Designing a minibinder against a YfcL family protein from Motilimonas

Target YfcL family protein: MHDFYHAIEQVIGDILDQGDDDELFASGYLSGHLSVALAKCEEQELEAKQDFISEMSKSLQQAYHAKELAPPDQALVEQMWLRLQSAGEQ

Starting binder: SLEELEEELDELIEEFEELFRGFWREYLQVPRKERREFVREEFKVMREMSRRLLAIVREIREERRQ

Structure prediction before any mutation:
């Protein structure tokens, strides 16, 4: 879990330096969800990468169902989340 | 107490989520050339709140180990 999270933070750092507006938005939006998901996993003493991914999916689905984002912005967030997961697995 | 710490965590998460949502409602109004710095500032706030969340979580875990 922590190595996975750390890899994700590094990609977000690269995006903050070099990303376009869509990447900046999506990664910034995800950073808040990532922080809460990590805290919830740590509170429950969950350490598996899959537990963190599950908590993130729950957090994002709640936000999508609450219609926090217009559909194009939601698509950007989902695309970025898949990218971050892929980078964390490497 | 453990119950008090758990209530503090819940309240801090709610505060964090409200702050975070406020940032993203404002993002749409940020001039395009200022968006990178706005997101950097959001990231700094998120890291500070993450430290506060994890500090409470550590206390909860210590109390549970008694």
């Amino acid at each position: 879990m922590h190595d996975f999270y750390h890899a994700i933070e590094q990609v977000i750092g690269d995006i903050l330096d070099q990303g376009d507006d869509d990447e900046l938005f999506a990664s910034g939006y995800l950073s808040g969800h990532l922080s809460v998901a990590l805290a919830k996993c740590e509170e429950q003493e969950l350490e598996a990468k899959q537990d963190f991914i599950s908590e993130m999916s729950k957090s994002l689905q709640q936000a999508y169902h609450a219609k926090e984002l217009a559909p194009p912005d939601q698509a950007l967030v989902e695309q970025m989340w898949l990218r971050l997961q892929s980078a964390g697995e490497q | 107490s453990l119950e008090e710490l758990e209530e503090e965590l819940d309240e801090l998460i709610e505060e964090f989520e409200e702050l975070f949502r406020g940032f993203w409602r404002e993002y749409l109004q940020v001039p395009r050339k200022e968006r990178r710095e706005f997101v950097r500032e959001e990231f700094k706030v998120m890291r500070e709140m993450s430290r506060r969340l994890l500090a409470i979580v550590r206390e909860i875990r210590e109390e549970r180990r008694q």

All structures and binding outcomes here are computed predictions, not measurements.

1. Q: What does Y27F, in the binder's first helix, do?

A: The modelled interface holds about level, and the starting design remains the incumbent. Phenylalanine loses tyrosine's hydrogen bond to the target's D21 backbone but rests against target L24 and F25, suggesting that the hydroxyl is dispensable.

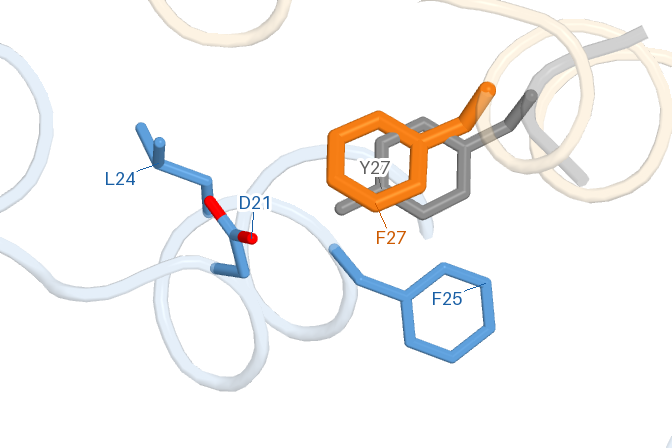
Y27F beside target D21, L24 and F25, with the old side chain gray, the new one orange and target residues blue. Each close-up shows one of several predicted models, with close polar atoms joined by dashes; the description keeps to bonds found in a majority of the models.

2. Q: How does E17F fare in the same helix?

A: It is expected to help and becomes the incumbent. Glutamate only grazes target V36, whereas phenylalanine lies against both H33 and V36. The ring probably suits this partly nonpolar patch better than a charge does.

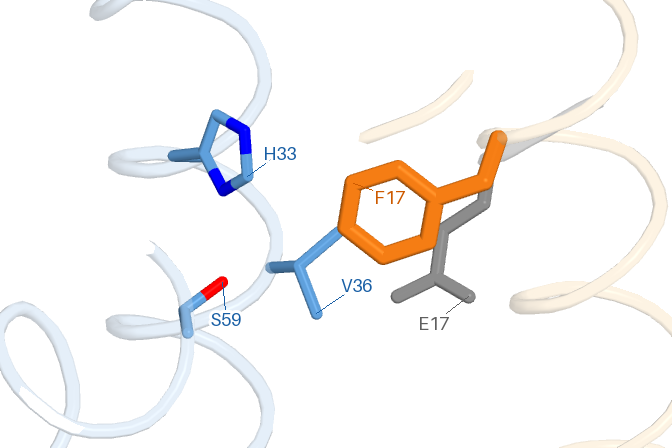
E17F near target H33, V36 and S59.

3. Q: What about F17M+F20V+S50P, spanning both helices?

A: The modelled interface deteriorates. Binder M17 still meets target H33 and V36, but the new valine scarcely reaches target Y29 and G32. Proline touches target S35 yet may strain the second helix. The effects cannot be separated.

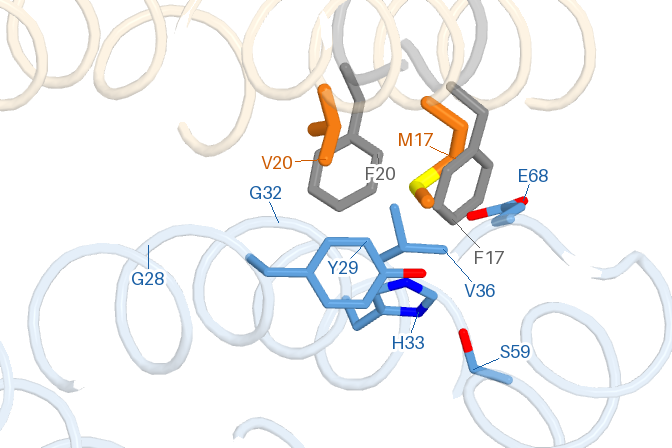
F20V and F17M near target Y29, G32, H33 and V36.

4. Q: What follows from W24A+S50K+L53M?

A: The modelled interface improves, and all three substitutions carry forward. Alanine retains contact with target F25 and Y29, while binder F23 settles onto target F25, G28 and Y29, perhaps using room the tryptophan vacates. Where serine only brushes target S35, lysine rests against it, hydrogen-bonds to target Y5 and forms a salt bridge with target E9. Methionine extends leucine's contact with target A39 to S35 and V36. Credit belongs to the combination.

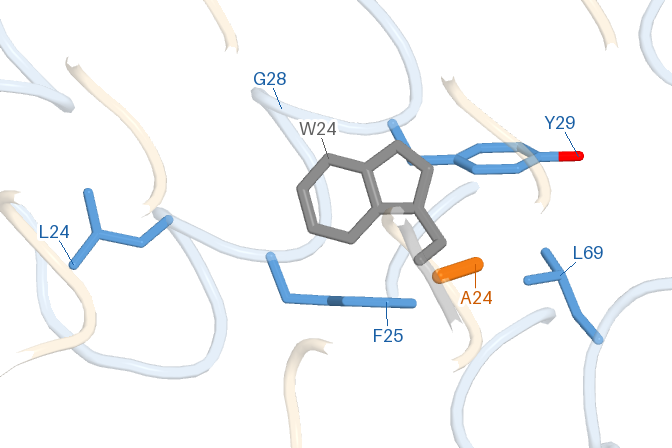
W24A beside target F25, G28 and Y29.

5. Q: Does M46V, in the second helix, matter?

A: Little change is expected, so the incumbent stays. Valine keeps the contact with target S31 and adds G32, while binder F17 slips off target V36. Gains and losses may cancel.

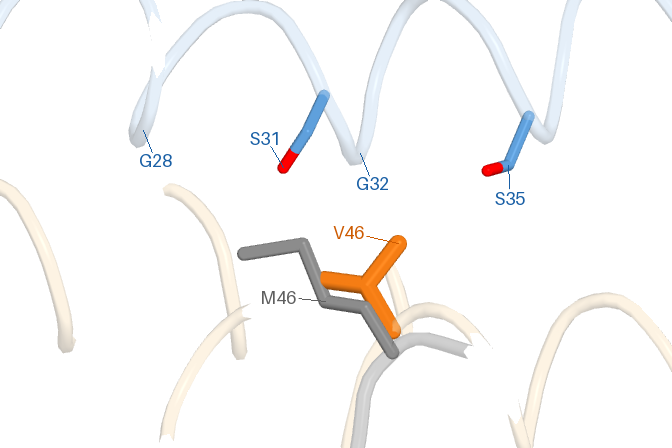
M46V near target S31 and G32.

6. Q: What does R36S do, earlier in that helix?

A: It is expected to hurt greatly. Arginine hydrogen-bonds to the target backbone at L16, D17 and G19 and leans on target L24. Serine trades all this for a hydrogen bond to target D21, which loses its salt bridge with binder R32. Serine is probably too short to reach the carbonyls where the target helix ends.

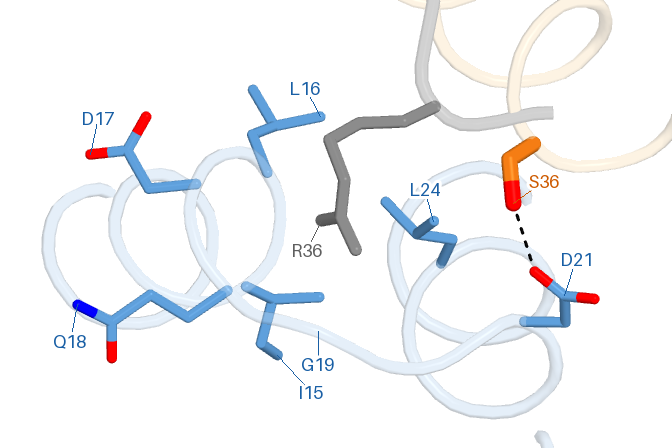
R36S near target L16, D17, G19 and D21.

7. Q: How does F17M+F23L+R64I compare with the incumbent?

A: The modelled interface deteriorates sharply. Methionine still touches target V36, but leucine lacks the ring's steady hold on target F25, G28 and Y29. Isoleucine cannot reproduce arginine's salt bridge and backbone hydrogen bond with target E43. Either loss could matter.

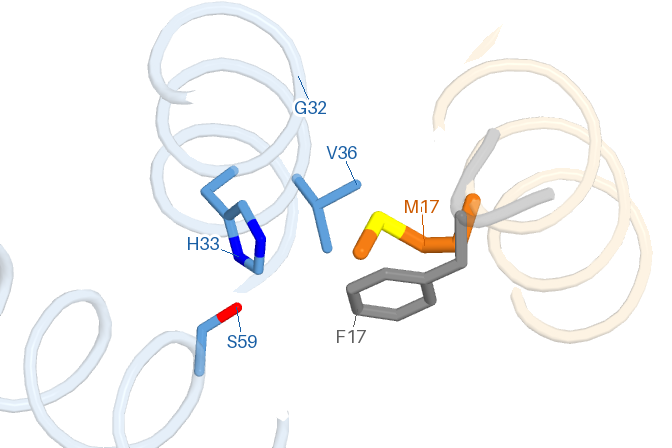
F17M beside target H33 and V36.

8. Q: And F20Y+R21Q+R36Y?

A: This variant is expected to hurt badly. The binder cannot be placed reliably, so its new contacts are unknown. The replaced arginines engage target E68 and the backbone around target D17, and variant 6 makes the loss of binder R36 a plausible contributor.

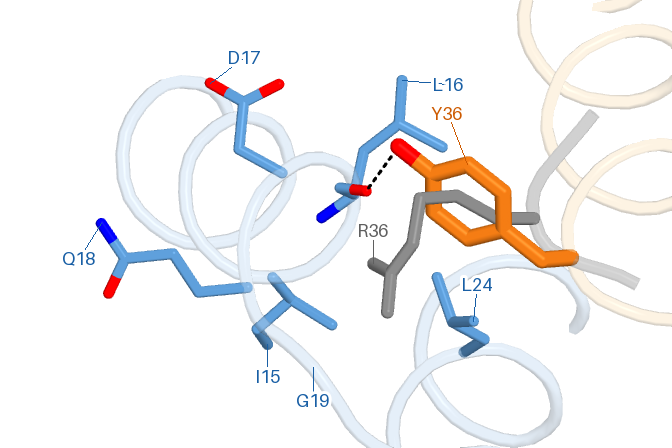
R36Y near target L16, D17 and G19.

9. Q: What happens with L9G+F20Y+F23Y, all in the first helix?

A: The modelled interface deteriorates greatly. Both tyrosines preserve the phenylalanines' packing, and binder Y23 adds hydrogen bonds to the target's L24 and F25 backbone. Glycine gives up leucine's contact with target E43 and may loosen the helix, but the contacts alone do not explain so large a decline.

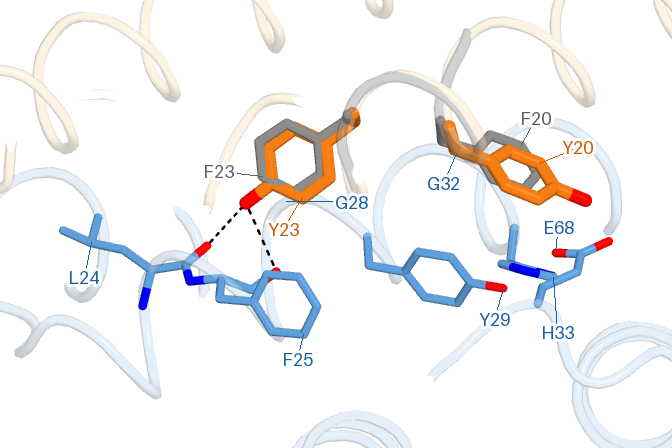
F23Y and F20Y near target L24, F25, Y29 and H33.

10. Q: What is the effect of R21L+R36K+R61A?

A: Together they are expected to hurt severely. Leucine touches target E68 without the former salt bridge, and alanine abandons target E42 and E45. Lysine bonds to the target backbone at D17 but not L16 or G19, probably because it lacks arginine's broad array of donors.

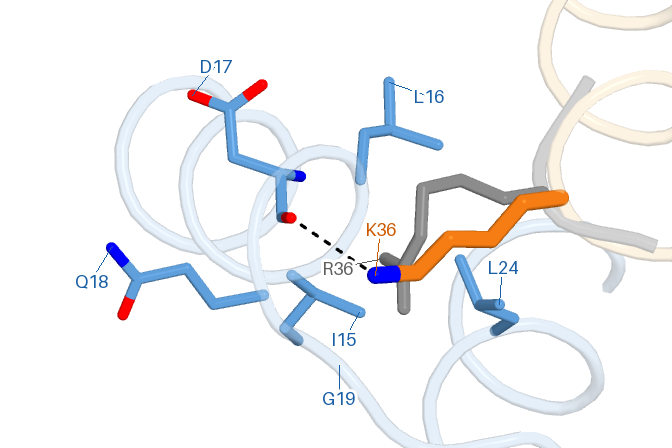
R36K beside target L16, D17, G19 and L24.

11. Q: How does R35I+R36K+L54M fare in the second helix?

A: The modelled interface deteriorates. Isoleucine replaces a salt bridge to target D21 with simple packing, and lysine again keeps only the target's D17 as a backbone partner. Methionine adds contact with target E42, apparently too little to compensate.

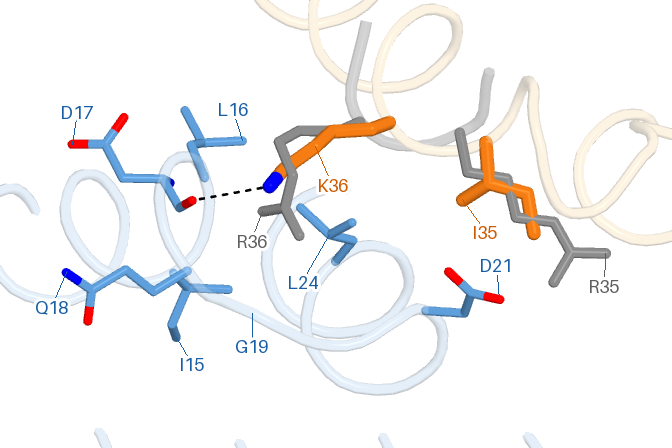
R36K and R35I near target D17, D21 and L24.

12. Q: What comes of Y27I+R40E+R61K?

A: It is expected to hurt substantially. Isoleucine keeps target F25 but loses D21 and L24, and binder F23 also loses its packing. Glutamate forfeits arginine's contacts with target L16 and D17, and may be repelled by the latter. Lysine retains a salt bridge to target E42, though not E45.

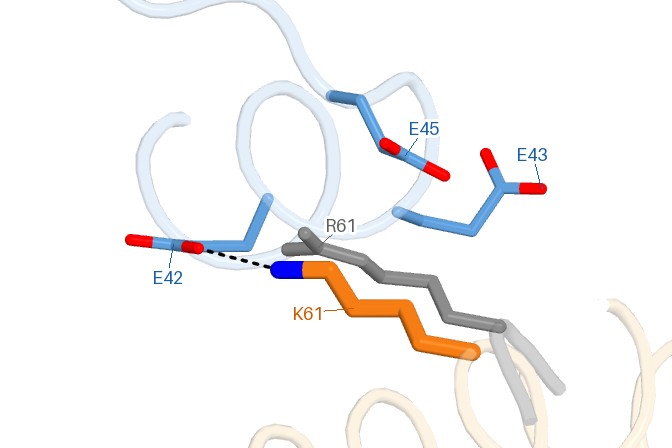
R61K near target E42, E43 and E45.

13. Q: What about R21Y+R32G+K50R?

A: The modelled interface deteriorates steeply. Binder R50 preserves lysine's links to target Y5 and E9 and adds a hydrogen bond to target S35. However, tyrosine and glycine remove salt bridges to target E68 and D21, respectively, which may outweigh that gain.

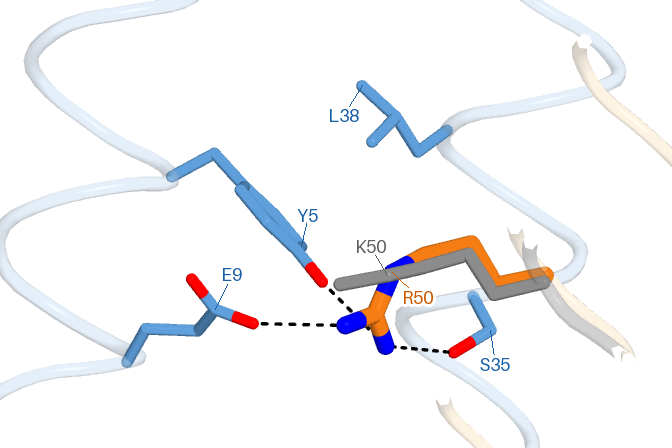
K50R beside target Y5, E9 and S35.

14. Q: How does F20A+Y27F+F43K turn out?

A: The modelled interface improves, giving a new incumbent. Alanine keeps only target Y29, while binder F17 gains target H33 and S59, perhaps using the freed space. Binder K43 gives up phenylalanine's packing on target I12, G28 and S31, keeps L16, and takes over the salt bridge to target E9 from binder K50. Y27F again sheds a hydrogen bond. It is neutral alone in variant 1, so the benefit probably involves the other substitutions.

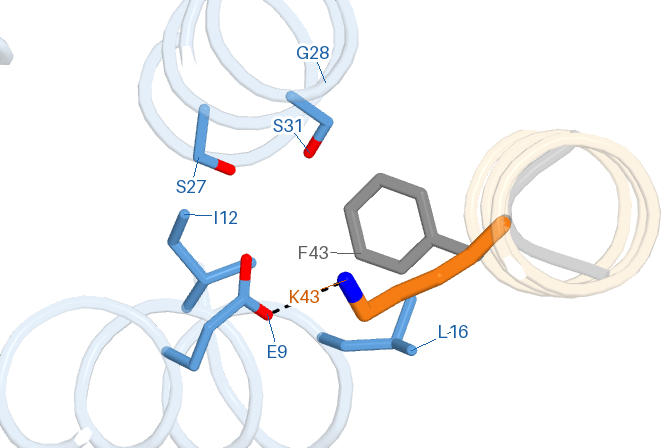
F43K near target E9, I12 and L16.

15. Q: What does F17T+K43M+R61H do?

A: It is expected to hurt a great deal. Threonine loses the ring's contacts with target H33, V36 and S59, a likely cost given variant 2. Methionine exchanges the salt bridge to target E9 for packing against target I12. Histidine bonds to the target's E42 and E43 backbone but drops the salt bridge to target E45.

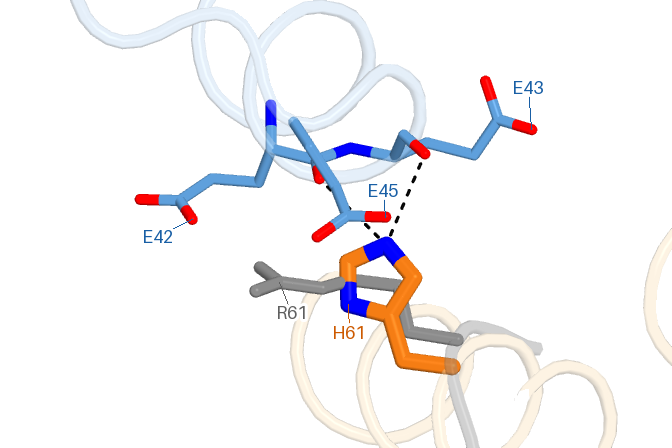
R61H beside target E42, E43 and E45.

16. Q: And F16Q+A24K+M53E?

A: The modelled interface deteriorates sharply, despite a new salt bridge from lysine to target D73. Glutamine loses target G32, glutamate leaves target S35 and only skims A39, and binder F17 parts from target H33 and S59. Polar replacements probably fit this largely nonpolar stretch poorly.

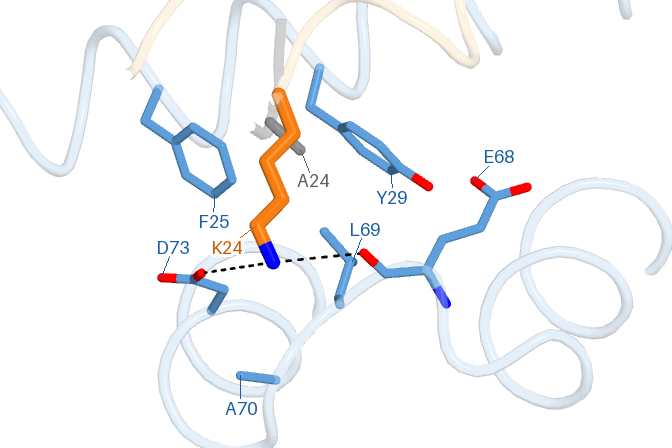
A24K near target F25, Y29 and D73.

17. Q: What does R61I do near the binder's C-terminus?

A: The modelled interface is about as good as before, and the incumbent stands. Isoleucine still lies against target E45, without the salt bridge or the hydrogen bond to the target's E42 backbone. Those polar links appear dispensable here.

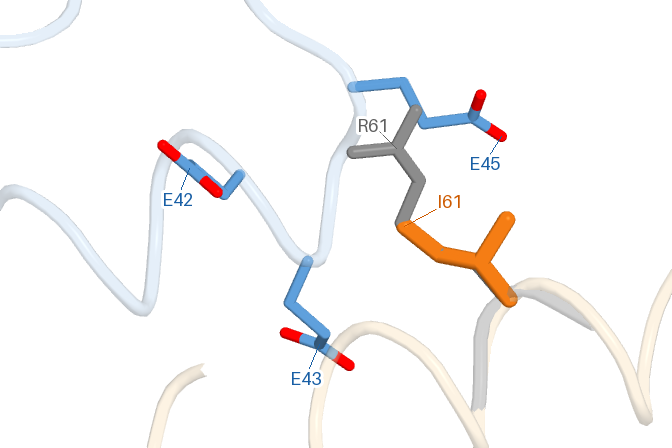
R61I near target E42, E43 and E45.

The best design is variant 14, carrying E17F+F20A+W24A+Y27F+F43K+S50K+L53M. Its interface is confidently modelled and predicted to be far better than the starting one.

Final binder: SLEELEEELDELIEEFFELARGFAREFLQVPRKERREFVREEKKVMREMKRRMLAIVREIREERRQ

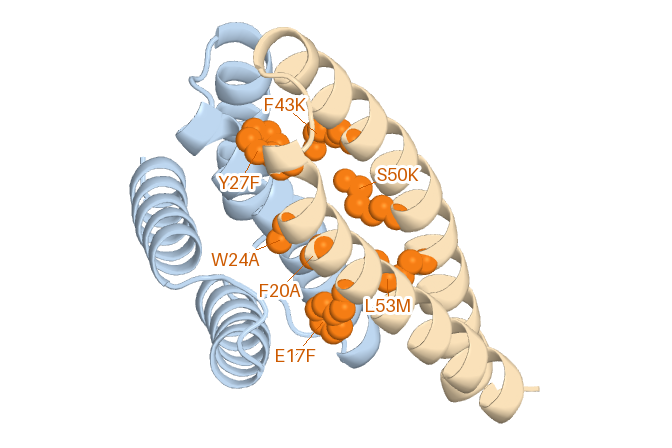
The final complex, with the target pale blue, the binder pale orange and side chains that differ from the start as orange spheres.

Against this target, the predictions favor arginine at binder position 36, bonded to the target backbone around L16 to G19. Every variant replacing it does worse. They also favor phenylalanine at binder position 17, against target H33 and V36.

Less directly, combined substitutions support nonpolar packing from binder F16, F23 and M53, small residues at positions 20 and 24, and lysines at 43 and 50 near target E9 and Y5. They also support arginines at binder positions 21, 32, 35, 40 and 64, facing target E68, D21, D17 and E43. Binder position 27 accepts tyrosine or phenylalanine, 46 tolerates valine and 61 tolerates isoleucine. The predictions lean against glycine or proline within the helices, acidic residues facing target D17, and polar replacements along the target's G32 to A39 stretch.